User: The target is a DUF4440 domain-containing protein from Hyellaceae: MKISDEDFNELKDLEEKLWKAETRFDKNWMNKVLSSDFFEIGRSGKTYTREMTICCEPSEIPADLPLSNFKVSLIREDIAQVTYISSVNYQDGLEKGLRSSLWSKQSGEWKLEFHQGTPLYSAE

The starting nanobody is: QVQLVESGGGLVQVGGSLRLSCVVSGSIFDFKDIGWYRQAPGKRREMVADIFKSGRTAYAGSVKGRFTISRDNAKKTSYLQMNNVKPEDTGVYYCRLRIDYFYWGQGTQVTVSS

Predicted complex (target, then binder):
């Protein structure tokens, strides 16, 4: 099943906005993008509720954009799996992660259902 | 839930010393960034000191040479040793740490009196 160029570009834009402080810490935008049952698993293995994700304290996100190895797989017409590599340039070092996001199209709009990060250590 | 509890604040005379502690509970994860910030009434929260997992430290210019940050990963505790304090050091001191997101404590008041 092939994703349209329009949906691919929309999902890429939405996912990259999660890595920009101006959108990531905009509570109105996050409430619009996250599904009602959203939750995520961090690189630490910790689970975060929708509320925890939206209400976390603003901070710098020195992530490399565009996202590396960005891929979309349509599971259904209205369900997309997004995978990529995140790279964040903290003062203590480069922090890489393998990322997976599940998006659903609801009433013509893509909503984030689930996100998970997995550590990608520099020595790999 | 991850919680940070600061302690050790209080009244200290100009030129004196005080040691603040930040104990982290509710997590077994390694901590990357841990630091101390402060906020004077009517002012923005400002960075005081950071200590990284590597042991590397960074200090605001206003406290360099007077304050020392340290960490004990086994005790999940950070310390801020404040020496030769000045009136401008008065404020609420917060610790901050990073796991996947940044977390803040409730703060501890430091009041420098003349």
């Amino acid at each position: 099943m092939k994703i349209s160029d329009e949906d691919f570009n929309e999902l890429k834009d939405l996912e990259e906005k999660l890595w920009k402080a101006e959108t990531r810490f905009d509570k109105n935008w996050m409430n619009k993008v996250l599904s009602s049952d959203f939750f995520e698993i961090g690189r630490s293995g910790k689970t975060y509720t929708r509320e925890m994700t939206i209400c976390c304290e603003p901070s710098e996100i020195p992530a490399d954009l565009p996202l590396s190895n960005f891929k979309v797989s349509l599971i259904r017409e209205d369900i997309a799996q997004v995978t990529y590599i995140s790279s964040v340039n903290y003062q203590d070092g480069l922090e890489k992660g393998l990322r997976s996001s599940l998006w659903s199209k609801q009433s013509g709009e893509w909503k984030l259902e689930f996100h998970q990060g997995t550590p990608l250590y520099s020595a790999e | 839930q991850v919680q940070l509890v600061e302690s050790g604040g209080g009244l200290v005379q100009v030129g004196g010393s005080l040691r603040l502690s930040c104990v982290v509970s509710g997590s077994i994860f390694d901590f990357k960034d841990i630091g101390w910030y402060r906020q004077a009434p009517g002012k923005r929260r400002e960075m005081v000191a950071d200590i990284f997992k590597s042991g590397r430290t960074a200090y605001a210019g206003s406290v360099k040479g007077r304050f020392t940050i340290s960490r004990d990963n086994a005790k999940k505790t950070s310390y801020l040793q404040m020496n030769n304090v000045k009136p401008e050091d008065t404020g609420v001191y917060y610790c901050r740490l990073r796991i996947d997101y940044f977390y803040w404590g409730q703060g501890t008041q430091v009041t420098v009196s003349s």

Where do they meet?

Expert: With each chain numbered sequentially, the binder's CDR3 lies against target R24, E40, G42 to S44, Y48, Y90 and E95, while CDR2 meets target Q91 and D92. All structures and binding effects here are a model's plausible guesses, not measurements.

User: Compare each mutant with the incumbent, the best design so far, on which it is built. Assess whether K32P, D100N, Y101I and Y103R damage binding.

Expert: They do; predicted binding suffers greatly. Binder D100 normally hydrogen-bonds to target R43, S44 and Y48, and binder Y101 to target R24 and E40. Disturbing both may explain why the mutant has no reliable placement.

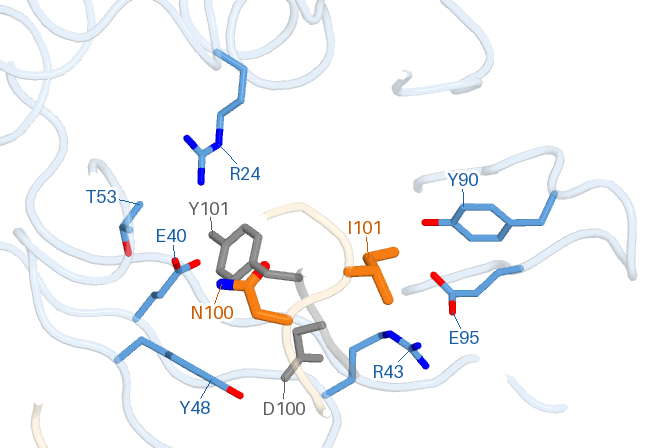
Y101I and D100N near target R24, E40 and Y48, with old side chains gray, new ones orange and target residues blue. Each close-up shows one of several predicted models, with close polar atoms joined by dashes; only those that persist from model to model count as bonds in the text.

User: Should R56Y and D100T go into the affinity-maturation round?

Expert: No; they severely undermine predicted binding, and the pose becomes uncertain. Threonine lacks aspartate's charge, which probably suits the backbone amides of target R43 and S44. Binder R56's hydrogen bond to target Q91 is also at risk.

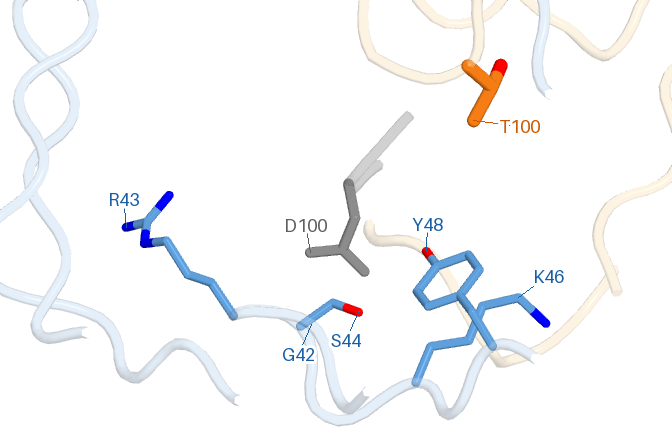
D100T, overlaid on the incumbent's pose, near target R43, S44 and Y48.

User: Comment on whether F52E, R98K, Y101H and F102R favour or disfavour binding.

Expert: They strongly disfavour it in the model, which finds no convincing arrangement. Three aromatic contacts become more polar, and binder R98, salt-bridged to target E95, changes too, so the cause is unclear.

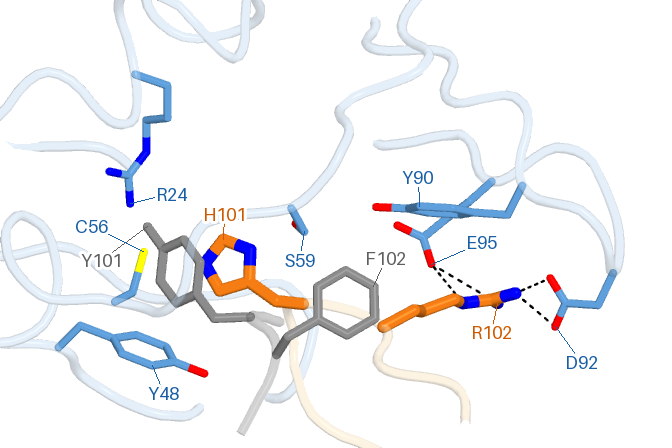
Y101H and F102R near target R24, Y48 and S59.

User: Do R98P and Y101F sacrifice binding strength?

Expert: Yes, predicted strength falls sharply, leaving no dependable pose. Proline cannot form a salt bridge with target E95, and phenylalanine lacks the hydroxyl for bonding to target R24 and E40. Either could matter.

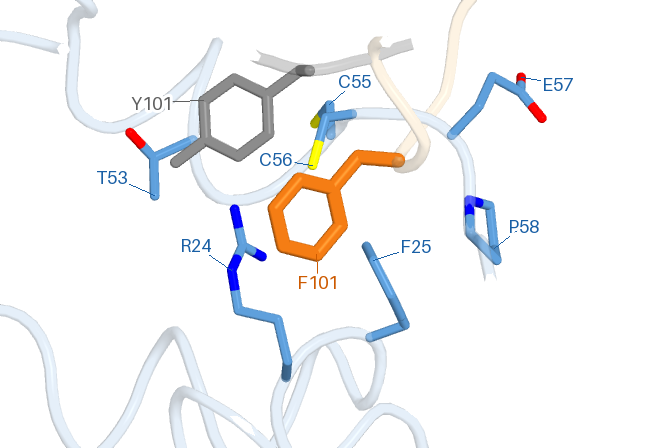
Y101F, overlaid on the incumbent's pose, near target R24 and C56.

User: Assess whether I28V, F29P, T57I and F102Y damage binding.

Expert: They don't; predicted binding improves, and this mutant becomes the incumbent. Binder P29 now rests on target S44, binder F31 reaches target R43 and S44, and binder S27's backbone hydrogen-bonds to target K46. Proline may help shape CDR1. Binder Y102 keeps the contact with target S59, while positions 28 and 57 make no lasting contact.

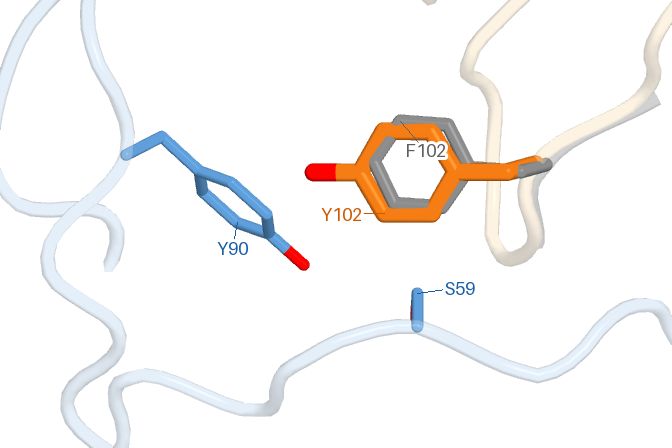
F102Y near target S59 and Y90.

User: Should S27E, R98M, D100N and Y101D go into affinity maturation?

Expert: No; expected binding is far weaker, and the docking is unresolved. Binder positions 98 and 100 lose their charges, and position 101 loses the ring lying against target R24, Y48 and C56, probably unseating CDR3.

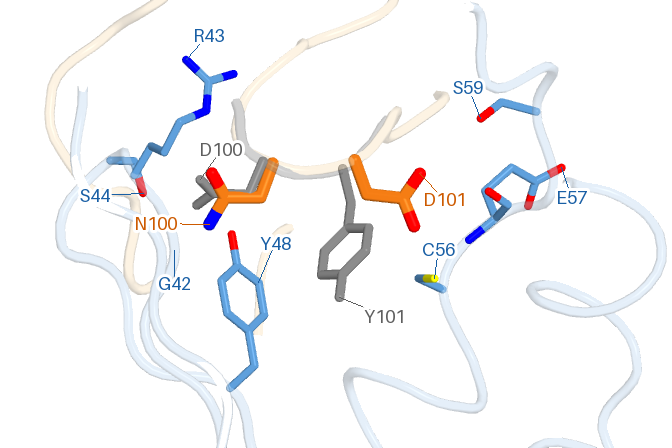
D100N and Y101D, overlaid on the incumbent's pose, near target S44, Y48 and C56.

User: Do S54G and D100S favour or disfavour binding?

Expert: They heavily disfavour predicted binding, with no trustworthy pose. Glycine removes the hydroxyl bonded to target D92, and serine may be too short to reproduce aspartate's network with target R43, S44 and Y48.

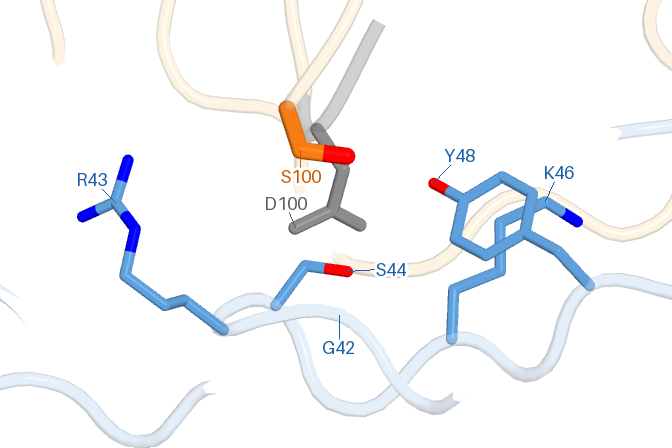
D100S, overlaid on the incumbent's pose, near target R43, S44 and Y48.

User: Do F52L and S54N sacrifice binding strength?

Expert: Yes, computed strength drops. Phenylalanine covers target Q91 and D92, whereas leucine reaches only the latter, and asparagine loses serine's hydrogen bond there. Binder R56's salt bridge to target D92 also disappears, suggesting a looser CDR2.

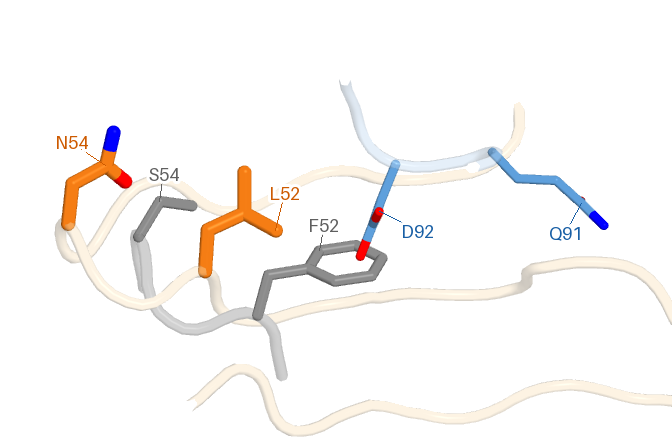
F52L and S54N near target Q91 and D92.

User: Assess whether F31Y and F52Q damage binding.

Expert: They do; modelled binding suffers badly. Binder Y31 lets go of target R43 and S44. Binder Q52 exchanges packing against target Q91 and D92 for a hydrogen bond to the latter, apparently too little compensation.

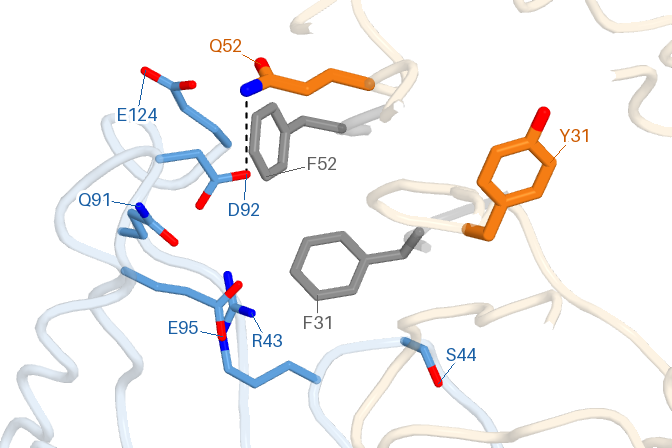
F31Y and F52Q near target R43, S44, Q91 and D92.

User: Should S27N and F31V go into affinity maturation?

Expert: Yes; they boost predicted binding and join the incumbent. Binder N27 keeps the backbone bond to target K46. Valine gives up the ring's contacts with target R43 and S44, but binder D30 settles against target S44 and binder R56 bonds to target Q91's backbone. These mixed changes don't clearly explain the gain.

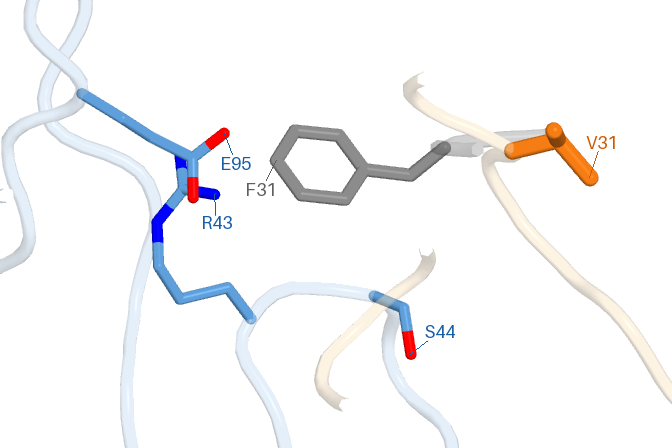
F31V near target R43 and S44.

User: Comment on whether P29E, D50T, F52K and S54Y favour or disfavour binding.

Expert: They strongly disfavour computed binding, and the nanobody shifts. Binder E29 leaves target S44 and K46, while binder K52 only grazes target D92 and binder Y54 loses the bond to it. Binder T50's new contact there seems insufficient.

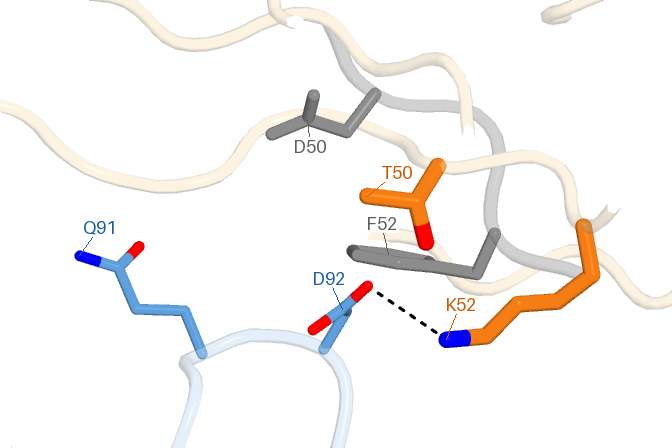
F52K and D50T near target Q91 and D92.

User: Do K32Q and D33E sacrifice binding strength?

Expert: No, predicted strength improves, and both are carried forward. Neutral glutamine removes a positive charge near target R43, plausibly easing repulsion, and binder Y101 regains packing against target R24. Binder E33 sits near the similarly charged target D92, so it may be merely tolerated.

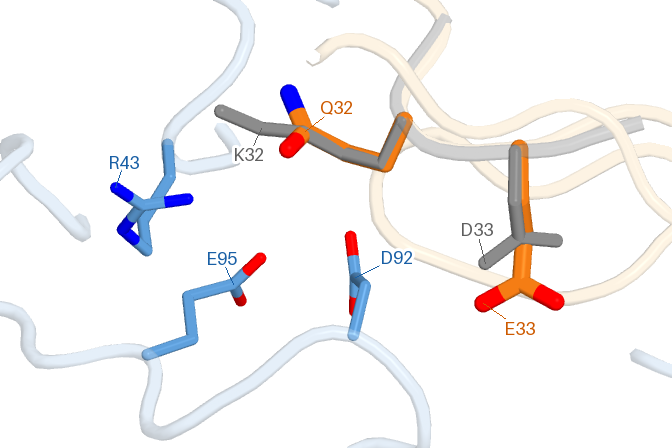
K32Q and D33E near target R43, D92 and E95.

User: Assess whether F52Y and D100I damage binding.

Expert: They do; predicted binding suffers severely, and no clear pose emerges. Isoleucine's side chain cannot accept hydrogen bonds from target R43, S44 or Y48, a likely cause, though the added hydroxyl at binder position 52 may contribute.

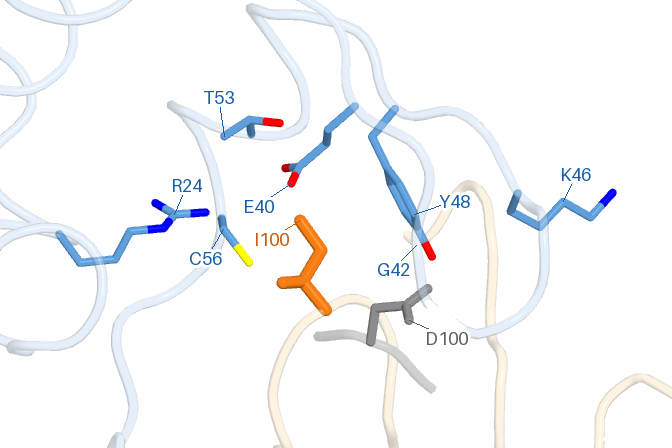
D100I near target G42, K46 and Y48.

User: Should D30E and R98F go into affinity maturation?

Expert: No; they greatly undermine expected binding and leave the placement doubtful. Phenylalanine might still lean on target Y90, but cannot replace arginine's salt bridges to target D92 and E95. The longer binder E30 might also fit target S44 poorly.

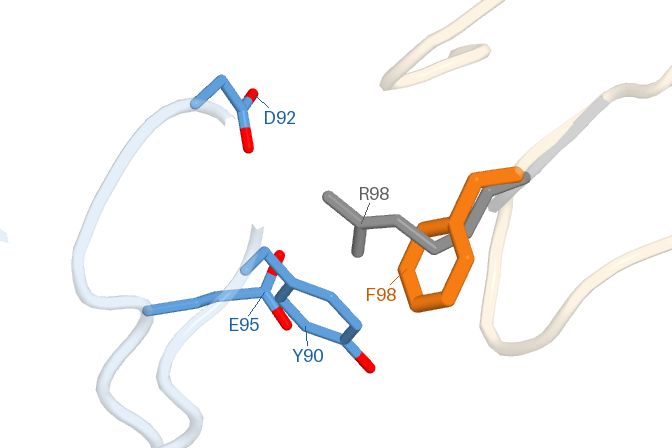
R98F, overlaid on the incumbent's pose, near target Y90, D92 and E95.

User: Do K53I and Y101T favour or disfavour binding?

Expert: They strongly disfavour predicted binding, with no settled pose. Binder K53 has no persistent contact in the incumbent, so suspicion falls on threonine, probably too small to span target R24, E40, Y48 and C56 as tyrosine does.

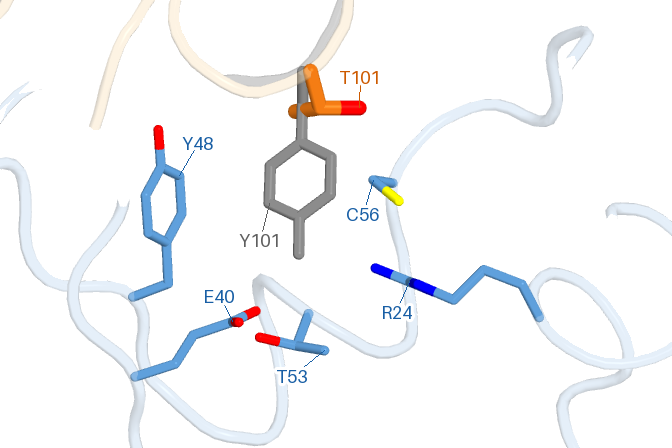
Y101T near target R24, E40, Y48 and C56.

User: Do P29F and I99V sacrifice binding strength?

Expert: Yes, modelled strength declines. Binder F29 keeps proline's contacts and adds target G45, but the shorter binder V99 no longer rests on target K46. Binder D100 and Y101 also lose some packing, suggesting a less snug CDR3.

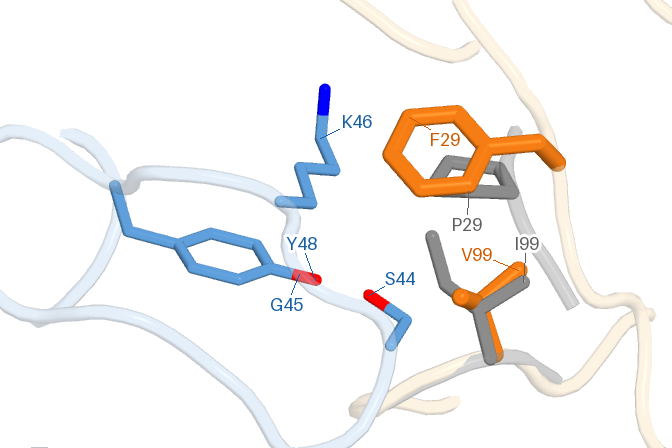
P29F and I99V near target S44, G45 and K46.

User: Assess whether P29M, D30N, R56V and R98K damage binding.

Expert: They do; computed binding suffers greatly. Binder K98 keeps the charge and hydrogen-bonds to target Y90, yet loses the salt bridges to target D92 and E95. Binder V56 drops the bond to target Q91. These losses may outweigh binder N30's new bond to target S44.

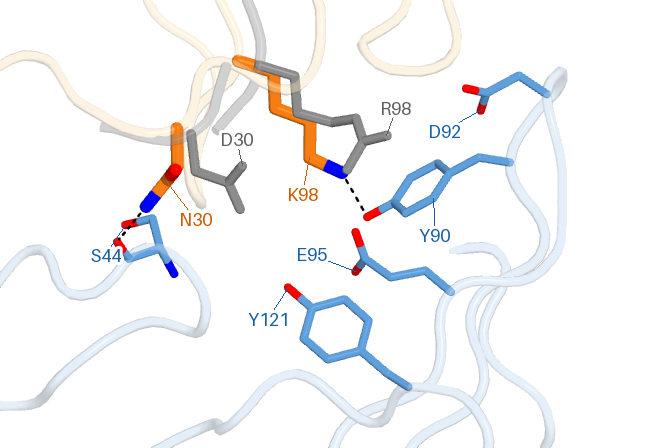
R98K and D30N near target S44, Y90, D92 and E95.

User: Should N27R and D100S go into affinity maturation?

Expert: No; predicted binding is far poorer, without a credible pose. Serine again probably fails to sustain aspartate's hydrogen bonds, and binder R27 could bring unwelcome positive charge toward target K46.

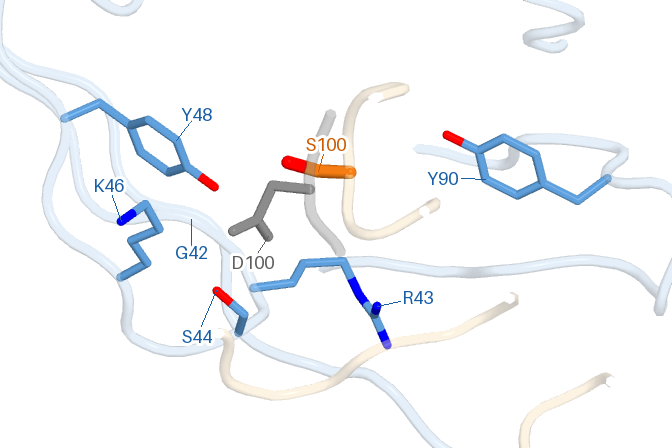
D100S, overlaid on the incumbent's pose, near target R43, S44 and K46.

User: Comment on whether Q32N and F52Y favour or disfavour binding.

Expert: They strongly disfavour modelled binding. Binder Y52 still lies against target Q91 and D92, and binder N32 remains peripheral, but CDR1 loses contacts with target S44 and K46. The local changes don't explain so large a drop.

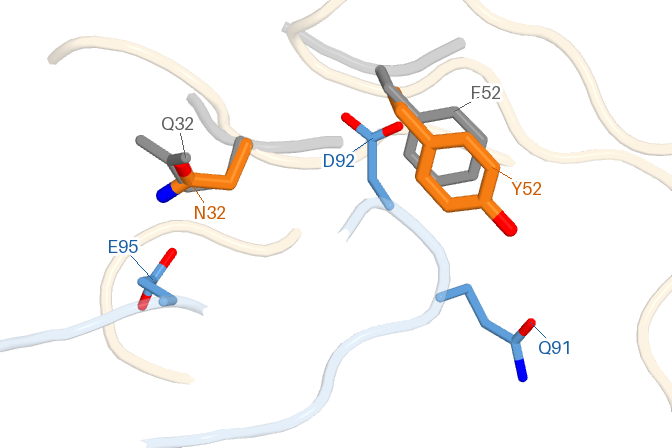
F52Y and Q32N near target Q91, D92 and E95.

User: Which design comes out best?

Expert: The incumbent carrying S27N, I28V, F29P, F31V, K32Q, D33E, T57I and F102Y, predicted to bind far better than the start: QVQLVESGGGLVQVGGSLRLSCVVSGNVPDVQEIGWYRQAPGKRREMVADIFKSGRIAYAGSVKGRFTISRDNAKKTSYLQMNNVKPEDTGVYYCRLRIDYYYWGQGTQVTVSS

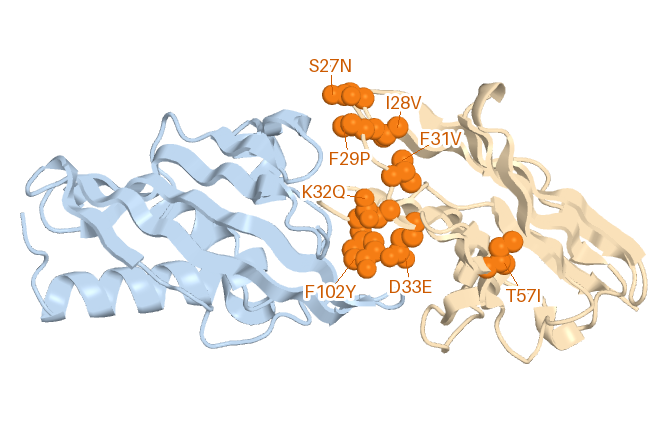
The final complex, with the target pale blue, the binder pale orange and side chains differing from the start as orange spheres.

User: What does this target want from a binder?

Expert: The predictions favour three CDR3 anchors: aspartate at 100 for hydrogen bonds with target R43, S44 and Y48; tyrosine at 101, with a hydroxyl for target R24 and E40 and a ring for target Y48 and C56; and arginine at 98, lying on target Y90 and pairing with target D92 and E95. Every mutant altering one fares far worse, although replacements always come in groups, so individual roles are inferred.

Around these, the predictions favour binder F52 against target Q91 and D92, binder R56 bonding to target Q91, binder I99 against target K46, and a CDR1 with P29 beside target S44 and K46. They suggest avoiding positive charge at binder position 32, near target R43, and distrusting even conservative replacements at the anchors or binder F52. The room for predicted gains lies mostly in CDR1.